User: The target is a Clp protease N-terminal domain-containing protein from Enterococcus.

Target sequence: MNIEKMTTTLQEAIAEAQQIAVTRKHQDIDIAHVWKIFLQPNHFGRNFYTDAGLDVESFEHEIDRLLDEYPVVSGGNVQYGQNLSQNFFRLLNEADQIRESFGDEFLSTEVVILALMKLKNYPLTVYLNKNGLSKKELRKNIEEMRGGERVTSQNQE

Starting minibinder: SEIDSRFIVVLLITAKAARKSPKVAKIIKKAVKNQKNLKDFLAELEKEGKDDPSIAALYKRAKKIVQ

Computed backbone of the complex, before any changes:
């Protein structure tokens, strides 16, 4: 995965998610760590899910529940937030394929959000489907939001 | 692999610092363009850190992630 193909907004979100993994003593950065950042006040993801009709506060509680289930590791020389989880690698690969389908030069936050819907058995995906959000609907919302523009600059978000 | 995952984390952490340092931004760009490995990336940070305390501090943080 080429980080130079990510927008700076996405790079920053993943770096902040790493700090959550460190604080919670998790070795991996997983999807839930990133979604915790995406739903912070003033972040794009919070507004995006709210506009799609999701109860975002309930979604945050589900994210926190998932984060509480991750293995906590203790020890004198244990390092935290040092790896990307297998699920997160899979997410980024799906997101890169979706990026190509939009004709985007850079991987954006909204494309990563859409890519989660491809991970059909992931707990947050199941939650979103149960709450009435579909990949098709979210893609339509992204297309309407963009008005035909493509992501062609690393700082465009 | 696990080493590739750690390299990605290191690159993301250094990318955050690169917004304040054109030298760091250039190091990252070269590493990605030339497909350098984690060892070579850390060596470049160490080298550039000899004359730049902010890069020296960044090297220390990056080295800790891979240990």
């Amino acid at each position: 995965m080429n980080i130079e193909k990510m927008t700076t907004t996405l790079q920053e979100a993943i770096a902040e998610a790493q700090q959550i993994a460190v604080t919670r003593k998790h070795q991996d950065i997983d999807i839930a760590h990133v979604w915790k950042i995406f739903l912070q006040p003033n972040h794009f993801g919070r507004n995006f899910y709210t506009d799609a009709g999701l109860d975002v506060e309930s979604f945050e509680h589900e994210i926190d529940r998932l984060l509480d289930e991750y293995p906590v590791v203790s020890g004198g020389n244990v390092q935290y937030g040092q790896n990307l989880s297998q699920n997160f690698f899979r997410l980024l690969n799906e997101a890169d394929q979706i990026r190509e389908s939009f004709g985007d030069e850079f991987l954006s936050t909204e494309v990563v959000i859409l890519a989660l819907m491809k991970l059909k058995n992931y707990p947050l995906t199941v939650y979103l489907n149960k709450n009435g959000l579909s990949k098709k609907e979210l893609r339509k919302n992204i297309e309407e939001m963009r008005g035909g523009e493509r992501v062609t600059s690393q700082n465009q978000e | 692999s696990e080493i590739d995952s750690r390299f990605i984390v290191v690159l993301l952490i250094t990318a955050k610092a690169a917004r304040k340092s054109p030298k760091v931004a250039k190091i990252i760009k070269k590493a990605v363009k030339n497909q350098k490995n984690l060892k070579d990336f850390l060596a470049e940070l160490e080298k550039e850190g000899k004359d730049d305390p902010s890069i020296a501090a960044l090297y220390k943080r990056a080295k800790k992630i891979v240990q």

Expert: All structures and binding outcomes here are computed predictions, not experimental measurements.

User: Is the binder's Q35→S variant worth pursuing for binding?

Expert: Not for binding, which is predicted to stay about the same. The starting design has no reliable placement on the target, and the new loop serine makes no consistent contact. The starting design remains the parent, the best design so far.

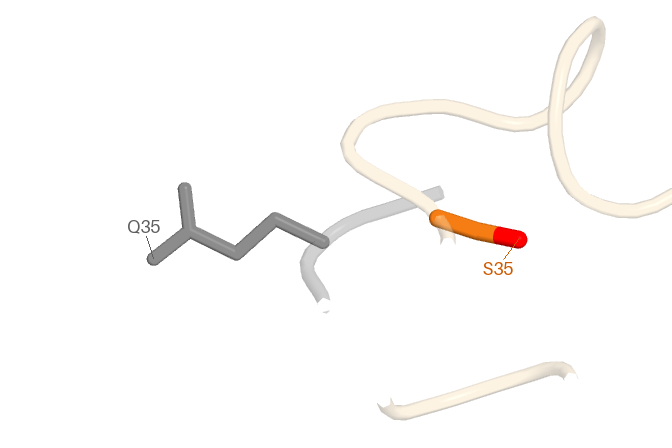
Q35→S, with the old side chain gray and the new one orange; target residues, otherwise blue, are too distant to appear. Dashes in these pictures mark polar contacts in a single prediction; the text follows the consensus of the predictions, so the two can differ.

User: What are L12→A and K29→L together likely to do to binding?

Expert: Enhance it, by prediction. The binder now settles into a defined position, with A12 in helix 1 against target Q11, I14 and A15, while L29 in helix 2 has no lasting contact. The small alanine may let the helix approach more closely, but neither substitution is tested alone. Both enter the new parent.

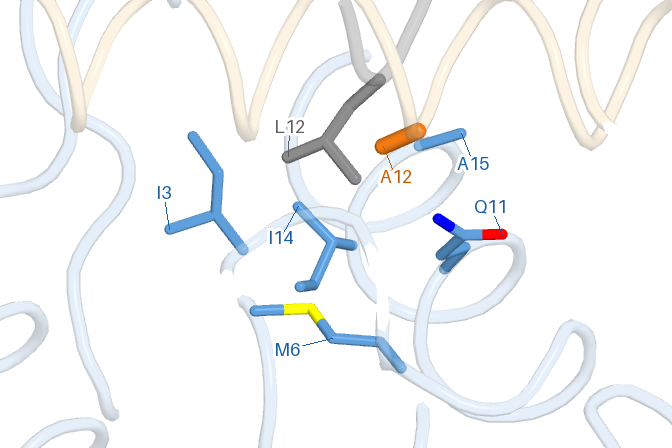
L12→A, with target I3, M6, Q11, I14 and A15.

User: Is binding gained or reduced with E2→Q?

Expert: Reduced, in the prediction. Either side chain only grazes target N83 from the start of helix 1. Elsewhere, binder V9 loses its packing against target N83, and binder V32 against target F106. The contacts don't show why removing the charge has this effect.

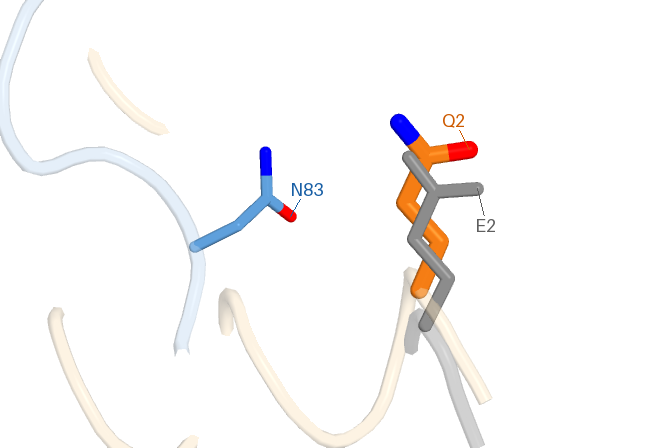
E2→Q beside target N83.

User: Is L11→E worth pursuing?

Expert: No, it is predicted to bind far worse. Binder L11 rests against target I3 and E4, and with glutamate there is no dependable binding position. A negative charge probably suits neither the hydrophobic isoleucine nor its acidic neighbour.

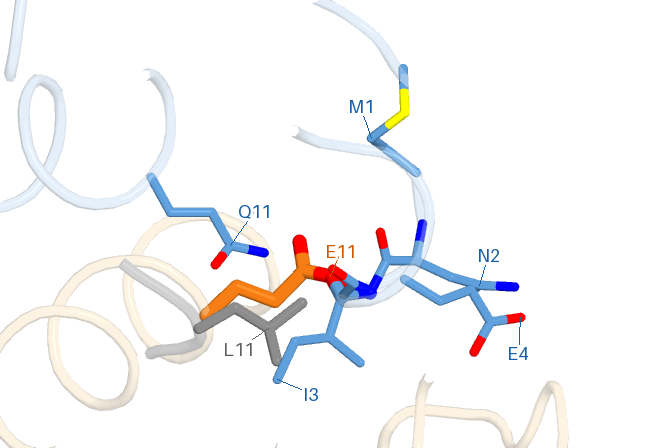
L11→E, with target residues including I3, E4 and Q11.

User: What's K16→L likely to do?

Expert: It is expected to enhance binding. Lysine at this helix 1 position lies against target A15, and leucine keeps that contact while adding target E12. A branched, nonpolar side chain may better cover the alanine and the carbon portion of the glutamate. L16 joins the parent.

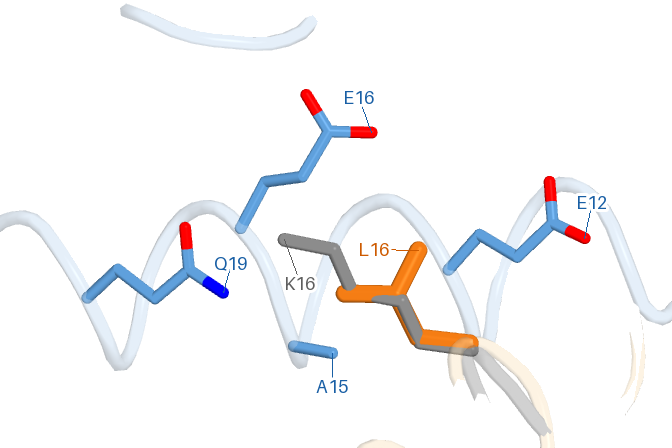
K16→L, with target E12, A15, E16 and Q19.

User: Is binding gained or reduced with S1→L?

Expert: Predicted binding is sharply reduced. The terminal serine brushes target F89, whereas leucine brushes target N93 and D96. Binder I3 and S5 replace D4 and I8 against target F89, and binder R6 stops packing against target N83. This suggests that helix 1 shifts into a poorer position.

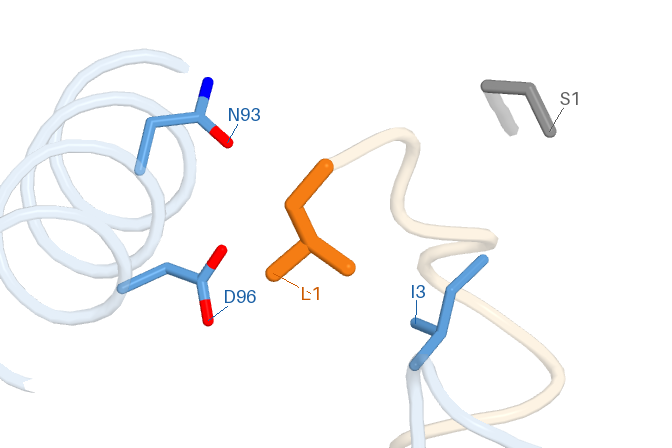
S1→L, with the old binder laid onto the new pose near target I3, N93 and D96.

User: Is L11→A with A15→Y worth pursuing?

Expert: No, modelled binding is far worse. In the parent, L11 meets target E4 and binder A15, also in helix 1, meets target Q11. The variant cannot be placed reliably. Lost packing at 11, crowding at 15, or both could be responsible.

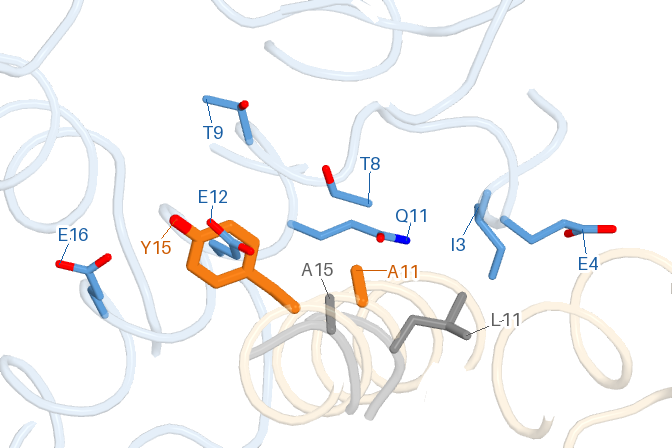
L11→A and A15→Y laid onto the parent's pose, with target residues including I3, E4, Q11 and E12.

User: What's A15→Y likely to do alongside V32→A?

Expert: Greatly diminish predicted binding. Binder A15 sits against target Q11, and V32 in helix 2 against target E4 and F106. With both replaced, no clear arrangement emerges, and this round cannot separate their effects.

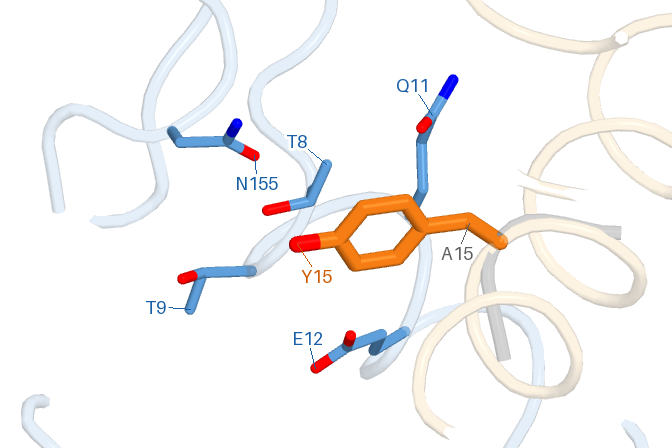
A15→Y laid onto the parent's pose, with target residues including T8, Q11 and E12.

User: Is binding gained or reduced with A31→R?

Expert: Gained, according to the prediction. Alanine in helix 2 only skims target E4, and arginine has no persistent contact, so the benefit looks indirect. Binder R6 gains packing against target Q82 and binder L11 against target I3, while binder V32 leaves target F106. R31 is carried into the parent.

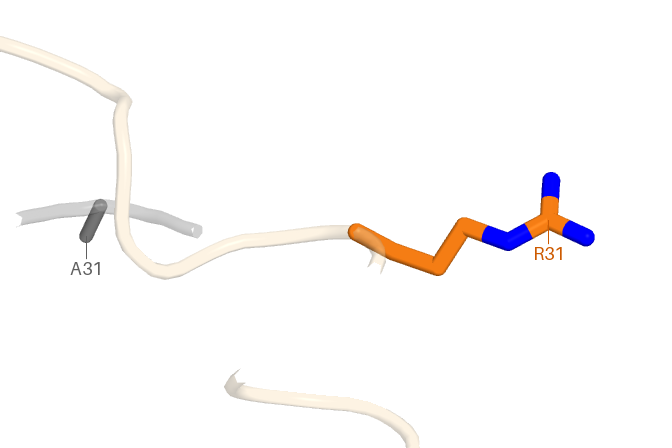
A31→R, with the old binder laid onto the new pose and no target residue near enough to draw.

User: Is A15→Y worth pursuing on its own?

Expert: No, it is expected to bind far worse. Binder A15 fits against target Q11, and tyrosine alone is enough to leave the complex uncertain. There is probably too little room for an aromatic ring.

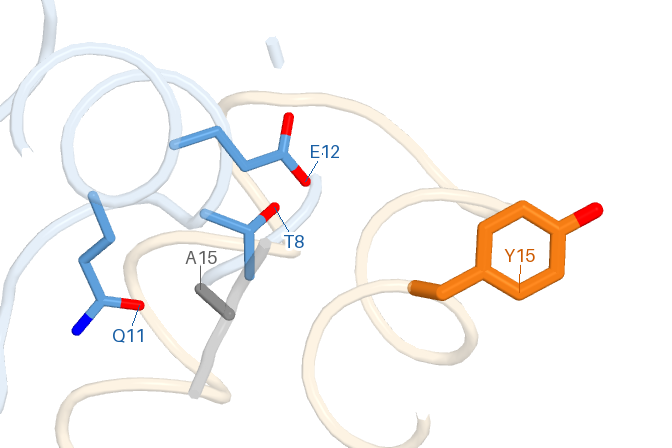
A15→Y laid onto the parent's pose, with target T8, Q11 and E12.

User: What are L16→K and Q67→N likely to do?

Expert: Diminish computed binding severely. In the parent, L16 covers target E12 and A15, and the terminal Q67 makes a backbone hydrogen bond to target Q82. The variant has no convincing placement. Asparagine retains the backbone groups, making position 16 the likelier cause, though the pair cannot establish that.

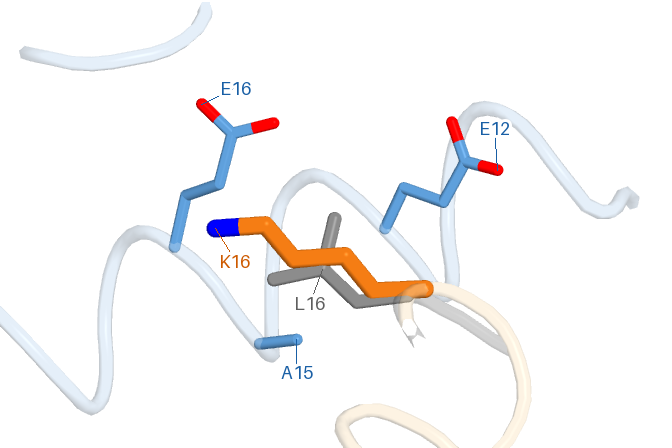
L16→K, with target E12, A15 and E16.

User: Is binding gained or reduced with D4→F and A12→T?

Expert: Much reduced, by prediction. Binder D4 in helix 1 lies against target I3 and F89, and binder A12 nestles among target Q11, I14 and A15. The variant lacks a settled position. Branched threonine may crowd a tight site, but the bulky phenylalanine could also be responsible.

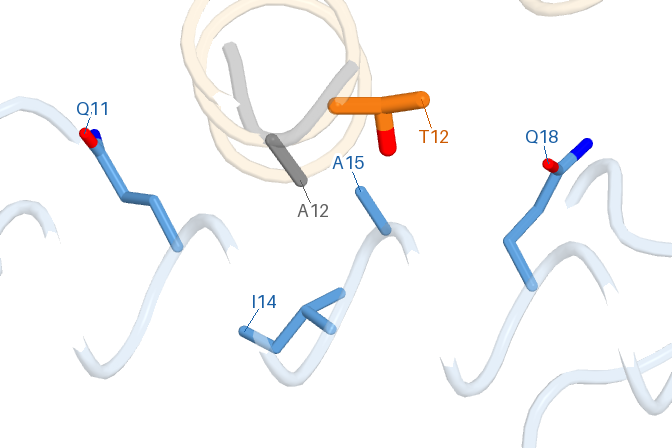
A12→T laid onto the parent's pose, with target Q11, I14, A15 and Q18.

User: Is L16→K alone worth pursuing?

Expert: No, predicted binding is far worse even with Q67 intact. Without leucine against target E12 and A15, the binder's placement becomes unreliable, suggesting that packing matters more here than a positive charge near the glutamate. An earlier parent does dock with K16, before A31→R, so the size of the penalty seems to depend on context.

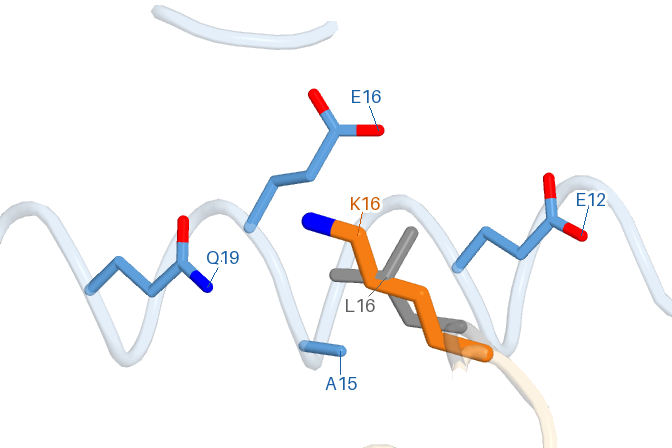
L16→K, with target E12, A15, E16 and Q19.

User: What's N34→E likely to do?

Expert: Strongly diminish modelled binding. This loop asparagine has no regular partner on the target, yet with glutamate the complex is poorly defined. The contacts don't explain the loss.

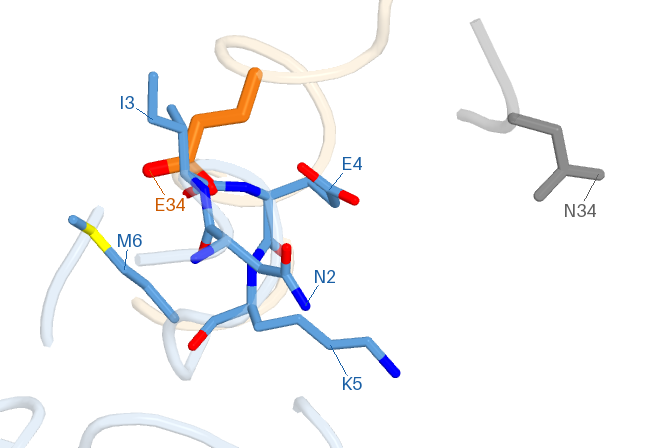
N34→E laid onto the parent's pose, with target N2, I3, E4, K5 and M6.

User: Is binding gained or reduced with A15→T and K33→A?

Expert: The prediction is a large reduction. Binder A15 contacts target Q11, while loop residue K33 only just reaches target Q154. The variant finds no reliable fit. Crowding at 15 would agree with the tyrosine result, but removing the lysine may contribute.

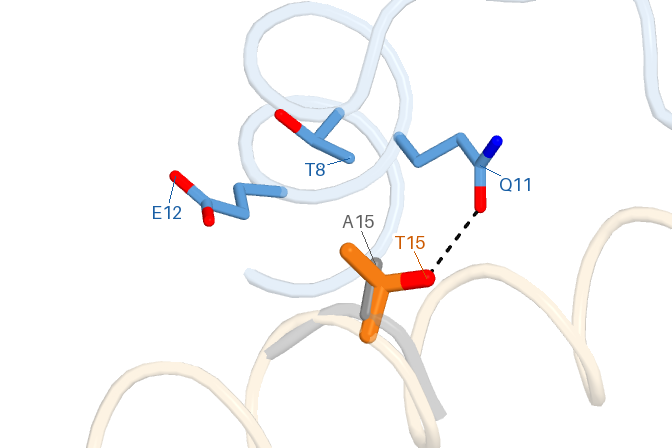
A15→T, with target T8, Q11 and E12.

User: Is L11→A worth pursuing by itself?

Expert: No, it is predicted to bind far worse. Leucine spans target I3 and E4, while alanine reaches only I3. Binder D4 also loses target F89, and binder R6 gives up packing against target Q82 as its hydrogen bond moves from target N83 to Q82. New contacts from binder V9 and I13 to target Q18 don't compensate. Leucine's bulk probably helps hold the helix in position.

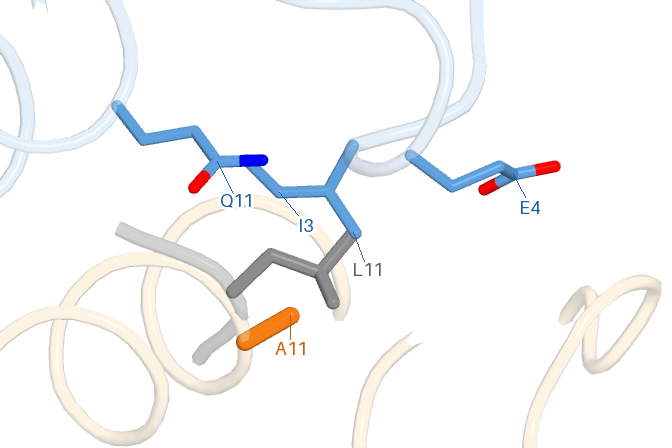
L11→A, with target I3, E4 and Q11.

User: Which design is best overall?

Expert: The parent carrying L12→A, K16→L, K29→L and A31→R, which has a confidently modelled interface and far better predicted binding than the start.

Final sequence: SEIDSRFIVVLAITALAARKSPKVAKIILKRVKNQKNLKDFLAELEKEGKDDPSIAALYKRAKKIVQ

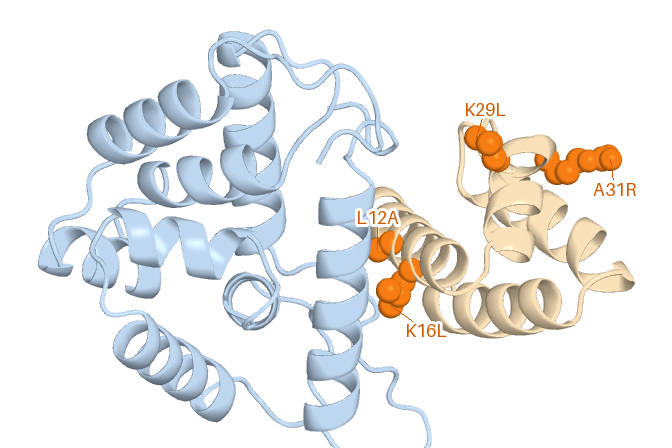
The final complex, with the target pale blue, the binder pale orange and side chains that differ from the start as orange spheres.

User: What does this target want from a binder?

Expert: The predictions favor a closely fitting, largely nonpolar face on helix 1. Binder I8 lies against target I3, M6, L84 and F89, binder D4, F7 and L11 also meet target I3, and binder V9 meets target I29.

Polar contacts border this face. Binder S5 hydrogen bonds to the backbone of target L84, binder R6 hydrogen bonds to target N83, and binder R19 forms a salt bridge with target E12. Binder K64, I65 and Q67 add backbone hydrogen bonds to target Q82. Most of these positions are never varied, so their importance is inferred from the structure.

Among the binder substitutions tried, the predictions favor leucine at 11 and 16 and a small alanine at 15. Alanine also appears to suit 12, though that position only changes in paired substitutions. Arginine at 31 helps without steady contact of its own. The predictions argue against shortening L11 or making it acidic, enlarging A15, and returning lysine to 16. They also disfavor S1→L, E2→Q and N34→E, so a residue with little target contact is not necessarily free to change.